Q: The target is the ribonuclease P protein component from Hoyosella: MLPPANRIRSHREFTKTVRGGVKVGQRDIVLYILRSDETELARTGGPRFGLIVSKAVGNAVERHRVSRVLRHAISRVCANVDWRADVVVRALPRSRDSSYFEMIHQLERGLSRADVLAGAR

The starting nanobody, numbered sequentially along its chain, is: QVQLVESGGGSVQAGGSLRLSCAASGYTISDLVIAWFRQAPGKGDERVAVINVRVGITNYADSVKGRFTISQDNAKNTVYLQMNSLKPEDTALYYCASRVPFGRGGKYPNWGQGTQVTVSS

Predicted structure:
């Protein structure tokens, strides 16, 4: 379960992340990652996440399962991230069959892909 | 805290190969992002290759893509840069740098002293 401080809260922030973030694809998910230079006083804590789990993933039961698995996987990965970033995770149809550990792996790889691009000098 | 020591530099004819080593102490490399930078006379630093050691995610500068390969040996706590098809414009002081993954700004706080690579035509 993600605590409120690690959730994208508004539609505006969600849309900004999808439109302006770096897009990183994995087998069962896509990440949109928008890093921020916000003032230290205006924002606290670590990264914030949002989910997109559309009807393309499956029926309501399947979508609820995918959402729950993803939130649990994000919570696990989030503990090790000191970014000031907004991340939107879009579930692809194949995610219907993804395990918790497969989601952790894909999140770690996707976040790491964005991370290695940072700090080119 | 992390200490980095480069080796393997030297002189080589154009078209030749060299392998640089970056030996780390004070931290296991599997907890680090390690990058190779180079500085040619009168130019700023260029990051040529980077690896997140734990997950194996890499990135390369366009100038070296297809010619240089970054890799690791966890048992020796060492990262390598295999440089093939060397050109005179690859002549530079090469040095490795490390940071923790997912830190703010992607800054590299730890740097080695460098190893000279000279490529003659």

A: All structures and outcomes here come from a prediction model rather than measurement, and real binding may differ.

Q: What does R54K+I57T+P101L+G106Y do? In CDR2, R54 forms a salt bridge with target E108, and I57 rests on target R109, S112, R113 and V116. In CDR3, P101 grazes target D115, and G106 grazes target R35, A118 and G119.

A: The calculation disfavors it. K54 keeps the bridge, and L101 and Y106 add packing, but T57 loses target R109 and V116, and binder R99 loses its hydrogen bond to the target D115 backbone. Polar threonine may cover this helix poorly.

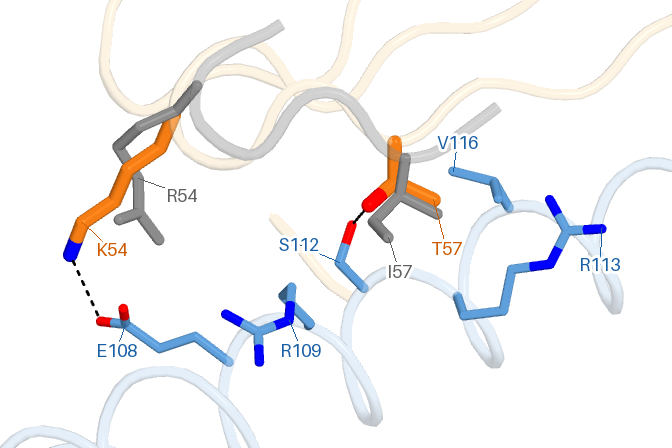
I57T and R54K near target E108, R109, S112, R113 and V116, with old side chains gray, new ones orange and target residues blue. These views use one predicted model apiece and draw its polar contacts as dashes; the text follows the consensus of the predictions, so the two can differ.

Q: And R54K+I57W+T58Q+F102E? T58 has no lasting contact, while F102 in CDR3 lies against target V81, W83, L111, S112 and D115.

A: This mutant is far less likely to bind, by the model. It has no reliable placement, so I can only infer that glutamate suits the largely nonpolar site of F102 badly.

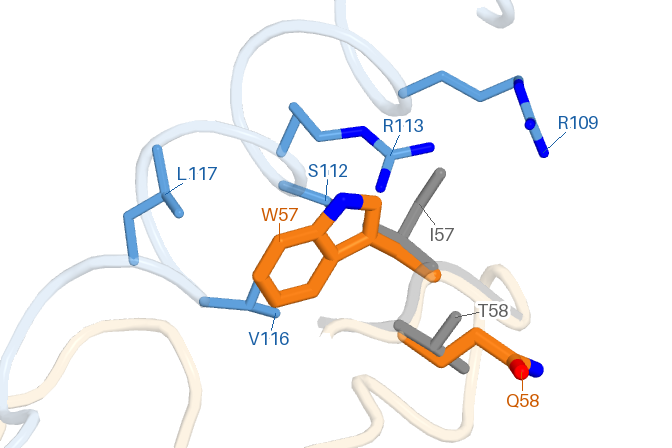
I57W and T58Q, laid onto the reference pose, near target R109, S112, R113 and V116.

Q: What about N52L+R54H? N52 in CDR2 brushes target S112 and V116, and R54 pairs with target E108.

A: It is predicted to bind more weakly. L52 packs against both neighbors, but H54 loses the salt bridge and binder V50 leaves target V116. Histidine, shorter and mostly uncharged, is probably a poor substitute for arginine.

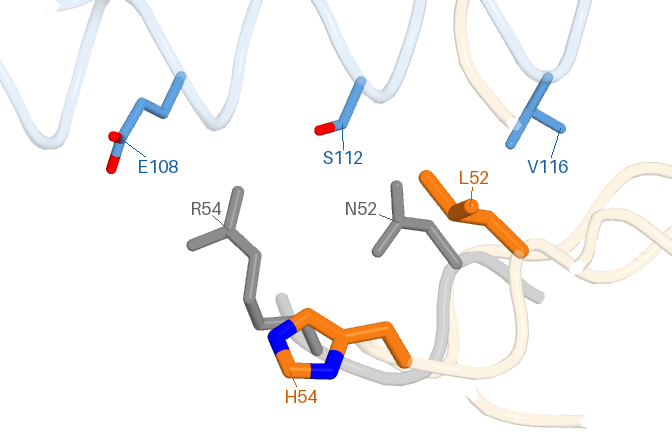
N52L and R54H near target E108, S112 and V116.

Q: How does G105D+Y108K fare? In CDR3, G105 skims target R35 and G119, and Y108 rests on target G119.

A: The pair is predicted to be damaging, although D105 forms a salt bridge with target R35. K108 trades target G119 for R121, which loses its packing with binder D45. Putting lysine beside an arginine may offset the new bridge.

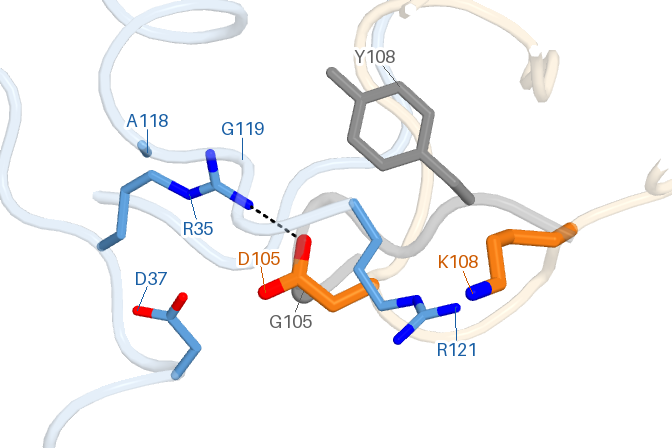
G105D and Y108K near target R35, G119 and R121.

Q: What of T58N+R104G? T58 holds nothing steadily, and R104 in CDR3 presses against the like-charged target R84.

A: These edits are predicted to be tolerated, with essentially no change, so the reference stays. The N58 backbone hydrogen-bonds to target R113, and G104 makes no lasting contact. The arginine seems dispensable, perhaps because repulsion cancels its packing.

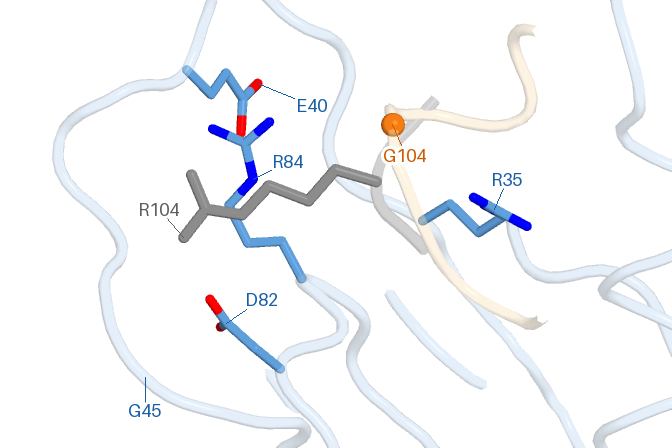
R104G near target R35, D82 and R84.

Q: And I57L+F102H? I57 covers the target helix from R109 to V116, and F102 sits by target W83 and L111.

A: The mutant is disfavored by the calculation. H102 keeps the packing and adds hydrogen bonds to target D82 and W83, but L57 loses target R109 and V116, and binder R54 loses its bridge. Leucine's different branching may fit the helix less well.

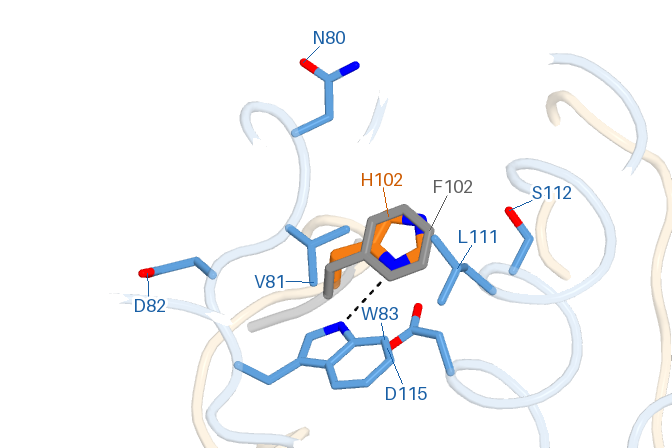
F102H near target V81, D82, W83, L111 and D115.

Q: What happens with I57F+T58I+R99P+Y108R? R99 in CDR3 forms a salt bridge and a hydrogen bond with target D115. I57 lies on the helix, T58 is free, and Y108 touches target G119.

A: Predicted binding is much weaker, with no dependable pose. Proline cannot make that bridge and may distort the loop, though any of these edits could contribute.

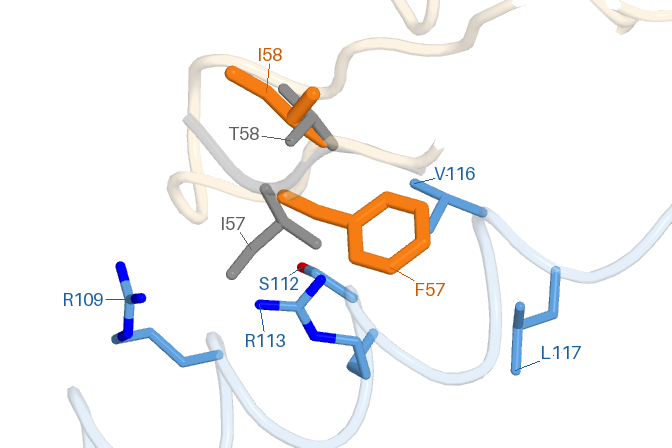
I57F and T58I, laid onto the reference pose, near target R109, R113 and V116.

Q: And V50Q+R99K+F102Y+Y108E? V50 in CDR2 packs against target V116, R99 and F102 both hold target D115, and Y108 meets target G119.

A: The calculation strongly disfavors it and finds no convincing arrangement. Adding polar groups at several nonpolar contacts at once is a plausible cause.

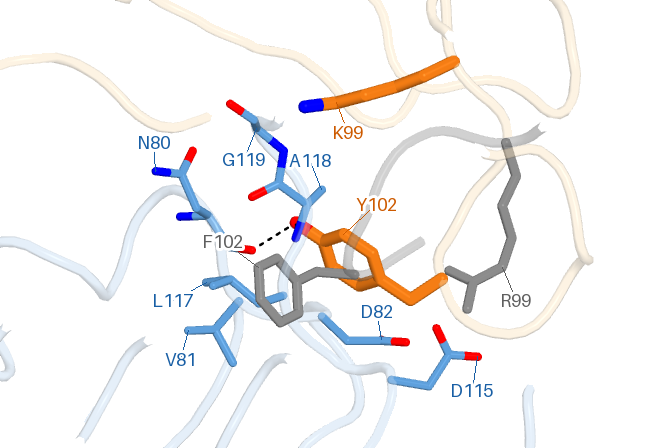
F102Y and R99K near target V81, D82 and D115.

Q: How about P101A+F102R+G103A+G106R? F102 nestles by target W83 and L111, while P101, G103 and G106 only brush the target, around D115, W83 and R35.

A: It is predicted to be very damaging. R102 merely grazes target N80 and V81, and the alanines contribute little. R106 bridges to target D82 but crowds the positive target R35. Losing the phenylalanine's packing probably matters most.

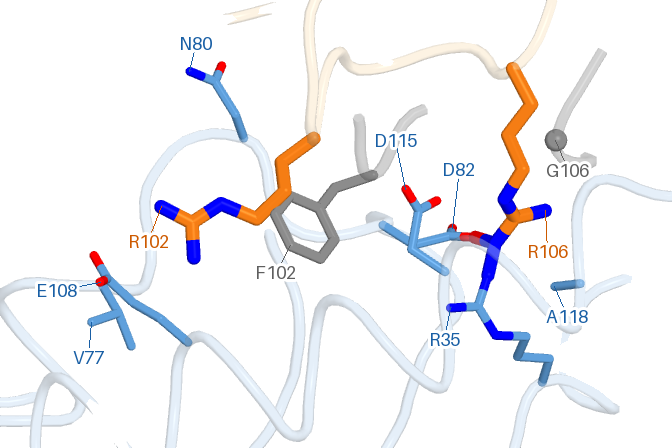
F102R and G106R near target R35, N80, D82 and D115.

Q: What does I57W+T58E+N59E+G103V give? I57 is on the helix, T58 is free, N59 in CDR2 rests on target L117, and G103 skims target R35 and W83.

A: By the model, it is less likely to bind. Yet W57 keeps the helix contacts and hydrogen-bonds to target R109, while E59 gains a salt bridge with target R113. The contacts don't explain the loss.

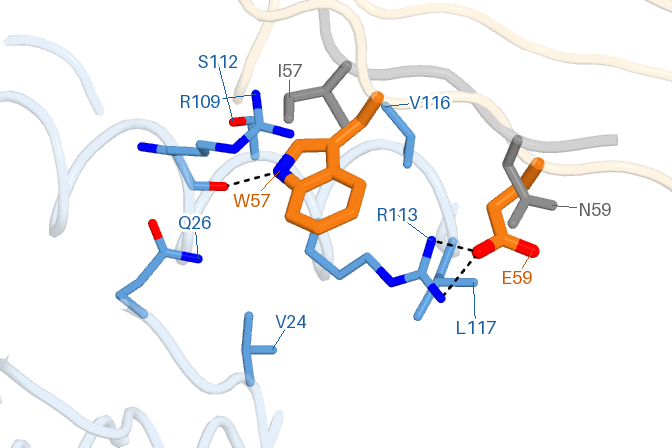
I57W and N59E near target R109, R113, V116 and L117.

Q: And P101D+R104E? P101 lies just within reach of target D115, and R104 leans on target R84.

A: This pair is heavily disfavored by the calculation, and no trustworthy pose emerges. Glutamate might seem to suit target R84, but target D82 is nearby too. D101 could also repel target D115 and loosen the loop.

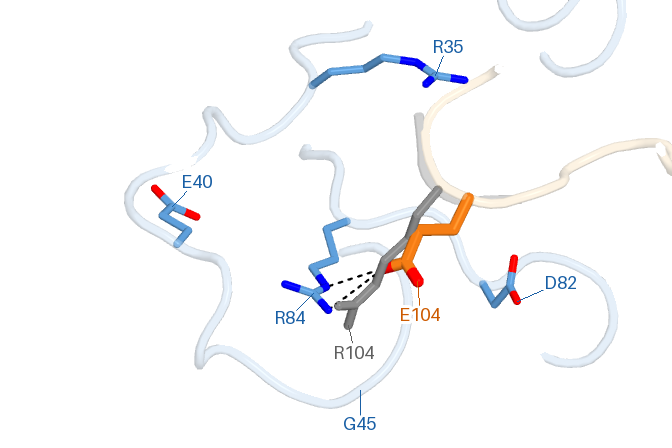
R104E near target R35, E40, D82 and R84.

Q: What about V55L+G106T? V55 in CDR2 hardly reaches target R109 and S112, and G106 hardly reaches target R35, A118 and G119.

A: It is predicted to bind more tightly and becomes the reference. L55 packs against target E108, with a backbone hydrogen bond to target R109, and T106 settles on target A118. Binder N52 also hydrogen-bonds to target S112. Modest enlargements seem to fill gaps while sparing the main contacts.

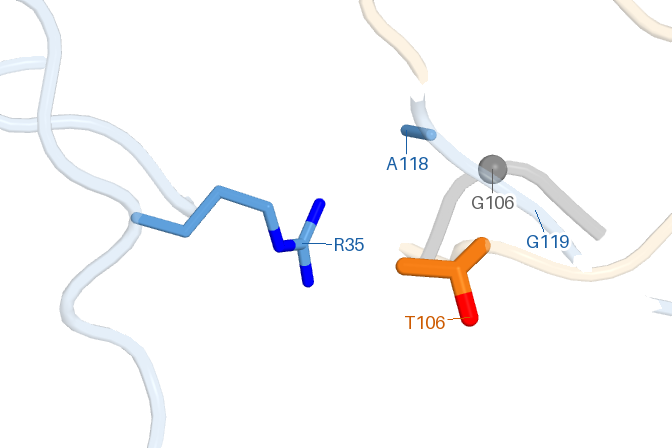
G106T near target R35, A118 and G119.

Q: From there, what does T106R+Y108L do? T106 rests on target A118, and Y108 on target G119.

A: The model makes binding much less likely. Neither new residue holds a contact, framework R47 releases target L117, and binder R54 loses its bridge. The old pair probably helps seat the target's C-terminal tail.

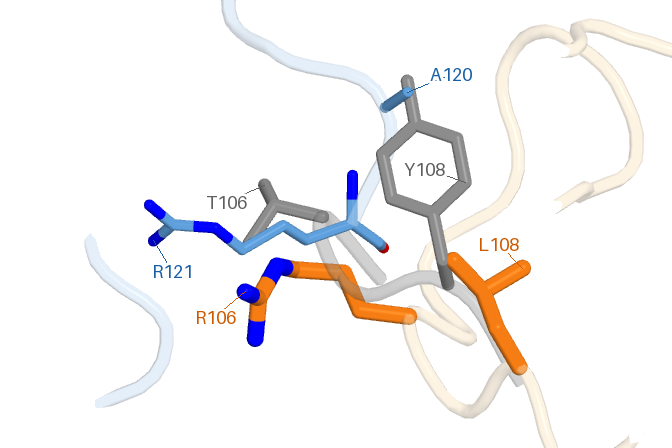
T106R and Y108L near target A120 and R121, with the old binder laid onto the new pose.

Q: And I57V+G105T? I57 spans target R109, S112, R113 and V116, while G105 now has no stable contact.

A: This is predicted to be advantageous, and both edits join the reference. V57 keeps all those neighbors, probably because valine shares isoleucine's branching and nonpolar character. T105 just reaches target E38, to which the binder T106 backbone now hydrogen-bonds. Either edit could supply the gain.

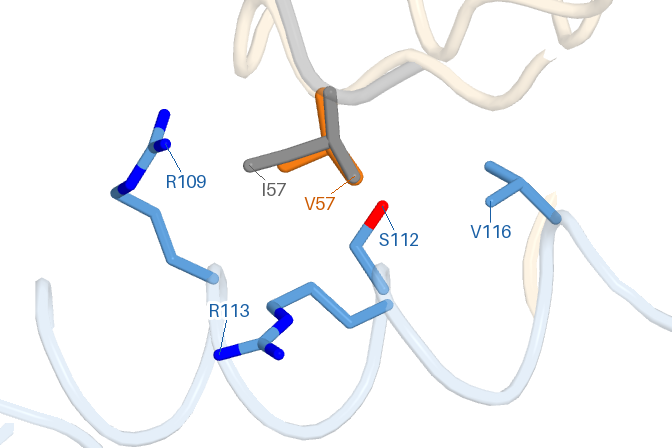
I57V near target R109, S112, R113 and V116.

Q: How does V33D+R99K+F102L+Y108W compare? V33 in CDR1 grazes target D115, R99 pairs with that aspartate, F102 sits by target W83 and L111, and Y108 covers target G119.

A: Weaker binding is predicted. K99 keeps the bridge but loses the hydrogen bond to the target backbone, L102 loses target S112, and W108 only brushes target A120. D33 approaches target D115, so repulsion probably adds to the cost.

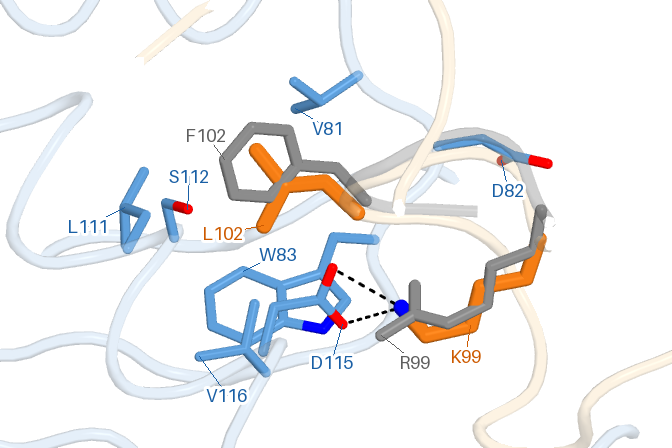
F102L and R99K near target W83, L111, S112 and D115.

Q: What of N52Q+V57L+R104Q+Y108N? N52 hydrogen-bonds to target S112, V57 lies on the helix, R104 now touches target D82, and Y108 meets target G119.

A: The predicted damage is large. The binder shifts, Q52 loses the hydrogen bond, and L57 again misses target R109. Q104 and N108 hold almost nothing, and binder R54 loses its bridge. The longer CDR2 side chains may unseat the helix.

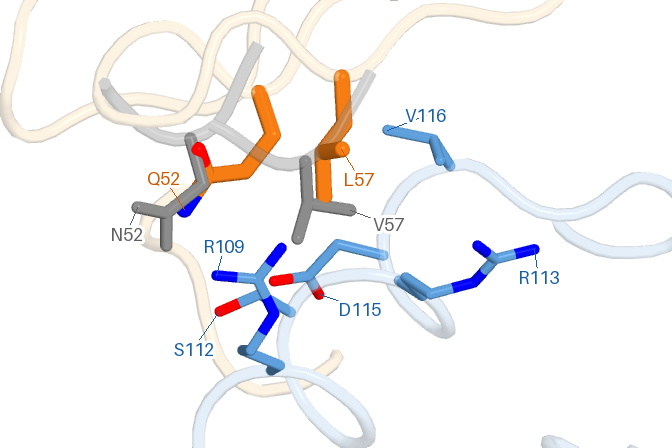
V57L and N52Q near target R109, S112, R113 and V116.

Q: And G56S+G103S+R104N+T105R? G56 in CDR2 skims target R109, G103 skims target R35, D82 and W83, R104 rests on target D82, and T105 grazes target E38.

A: The calculation favors it, making it the reference. N104 hydrogen-bonds to the backbone of target D82 and R84 and packs against target W83 and R84. The S103 backbone engages target R35, while S56 and R105 make only glancing contact. Binder T106 and Y108 gain backbone bonds with target A120, though F102 loses those with target D82 and W83. A short amide may suit this loop, but its effect isn't isolated.

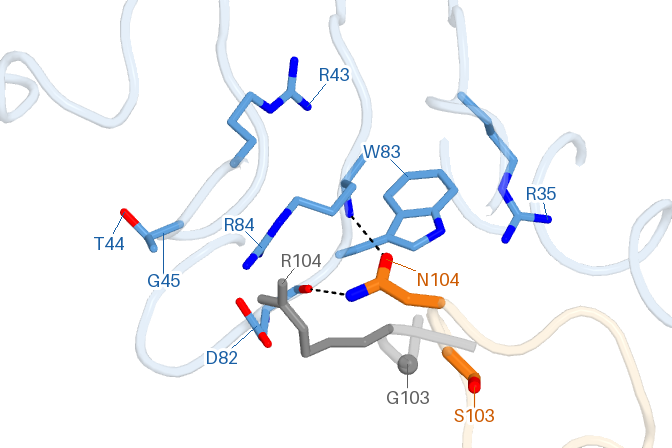
R104N and G103S near target R35, D82, W83 and R84.

Q: What does F102N+Y108H do? F102 packs against target W83, L111, S112 and D115, and Y108 against target G119 and A120.

A: It is predicted to bind far more weakly, so the reference stands. N102 gives up that packing for target V81, and H108 scarcely reaches target G119. Both sites appear to need the broad surfaces of the original rings.

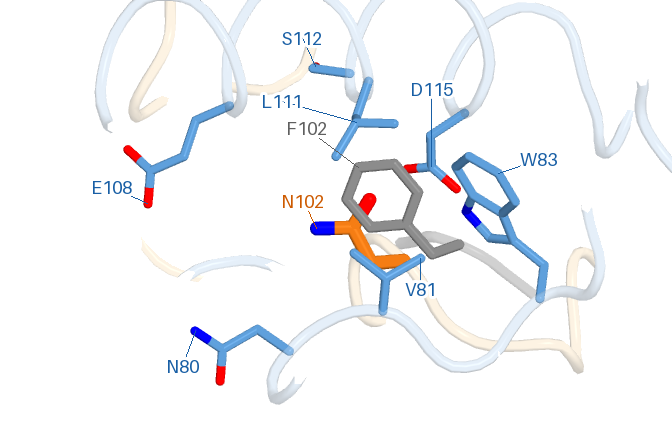
F102N near target V81, W83, L111 and D115.

Q: Which design is best overall?

A: The one carrying V55L+G56S+I57V+G103S+R104N+G105R+G106T, which the calculation favors far above the start: QVQLVESGGGSVQAGGSLRLSCAASGYTISDLVIAWFRQAPGKGDERVAVINVRLSVTNYADSVKGRFTISQDNAKNTVYLQMNSLKPEDTALYYCASRVPFSNRTKYPNWGQGTQVTVSS

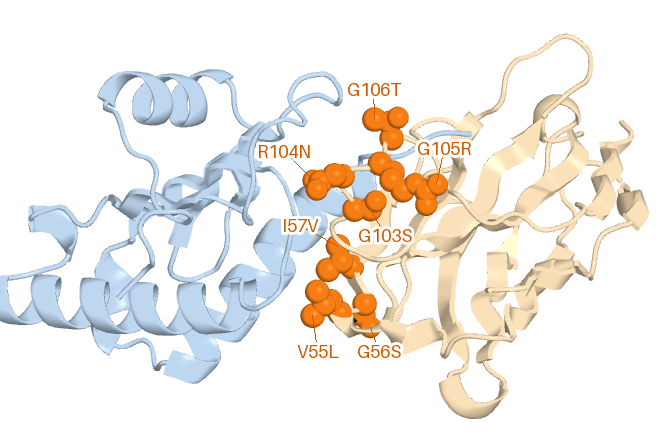
The final complex, with the target pale blue, the binder pale orange and side chains that differ from the start as orange spheres.

Q: What does this target want from a binder?

A: Along the target helix, the predictions favor nonpolar L55 and compact, branched V57, with N52 hydrogen-bonding to target S112 and arginines at 54 and 99 pairing with target E108 and D115. They favor phenylalanine at 102 against target W83 and L111, and small polar residues at 103, 104 and 106. The target's tail is held by binder Y108 and framework F37, D45, R47 and W111.

They argue against acids near target D115, bulky residues at 106, leucine or aromatics at 57, and replacing R99, F102 or Y108, even when the mutant gains new contacts. Every edit came with others, so these preferences remain inferences.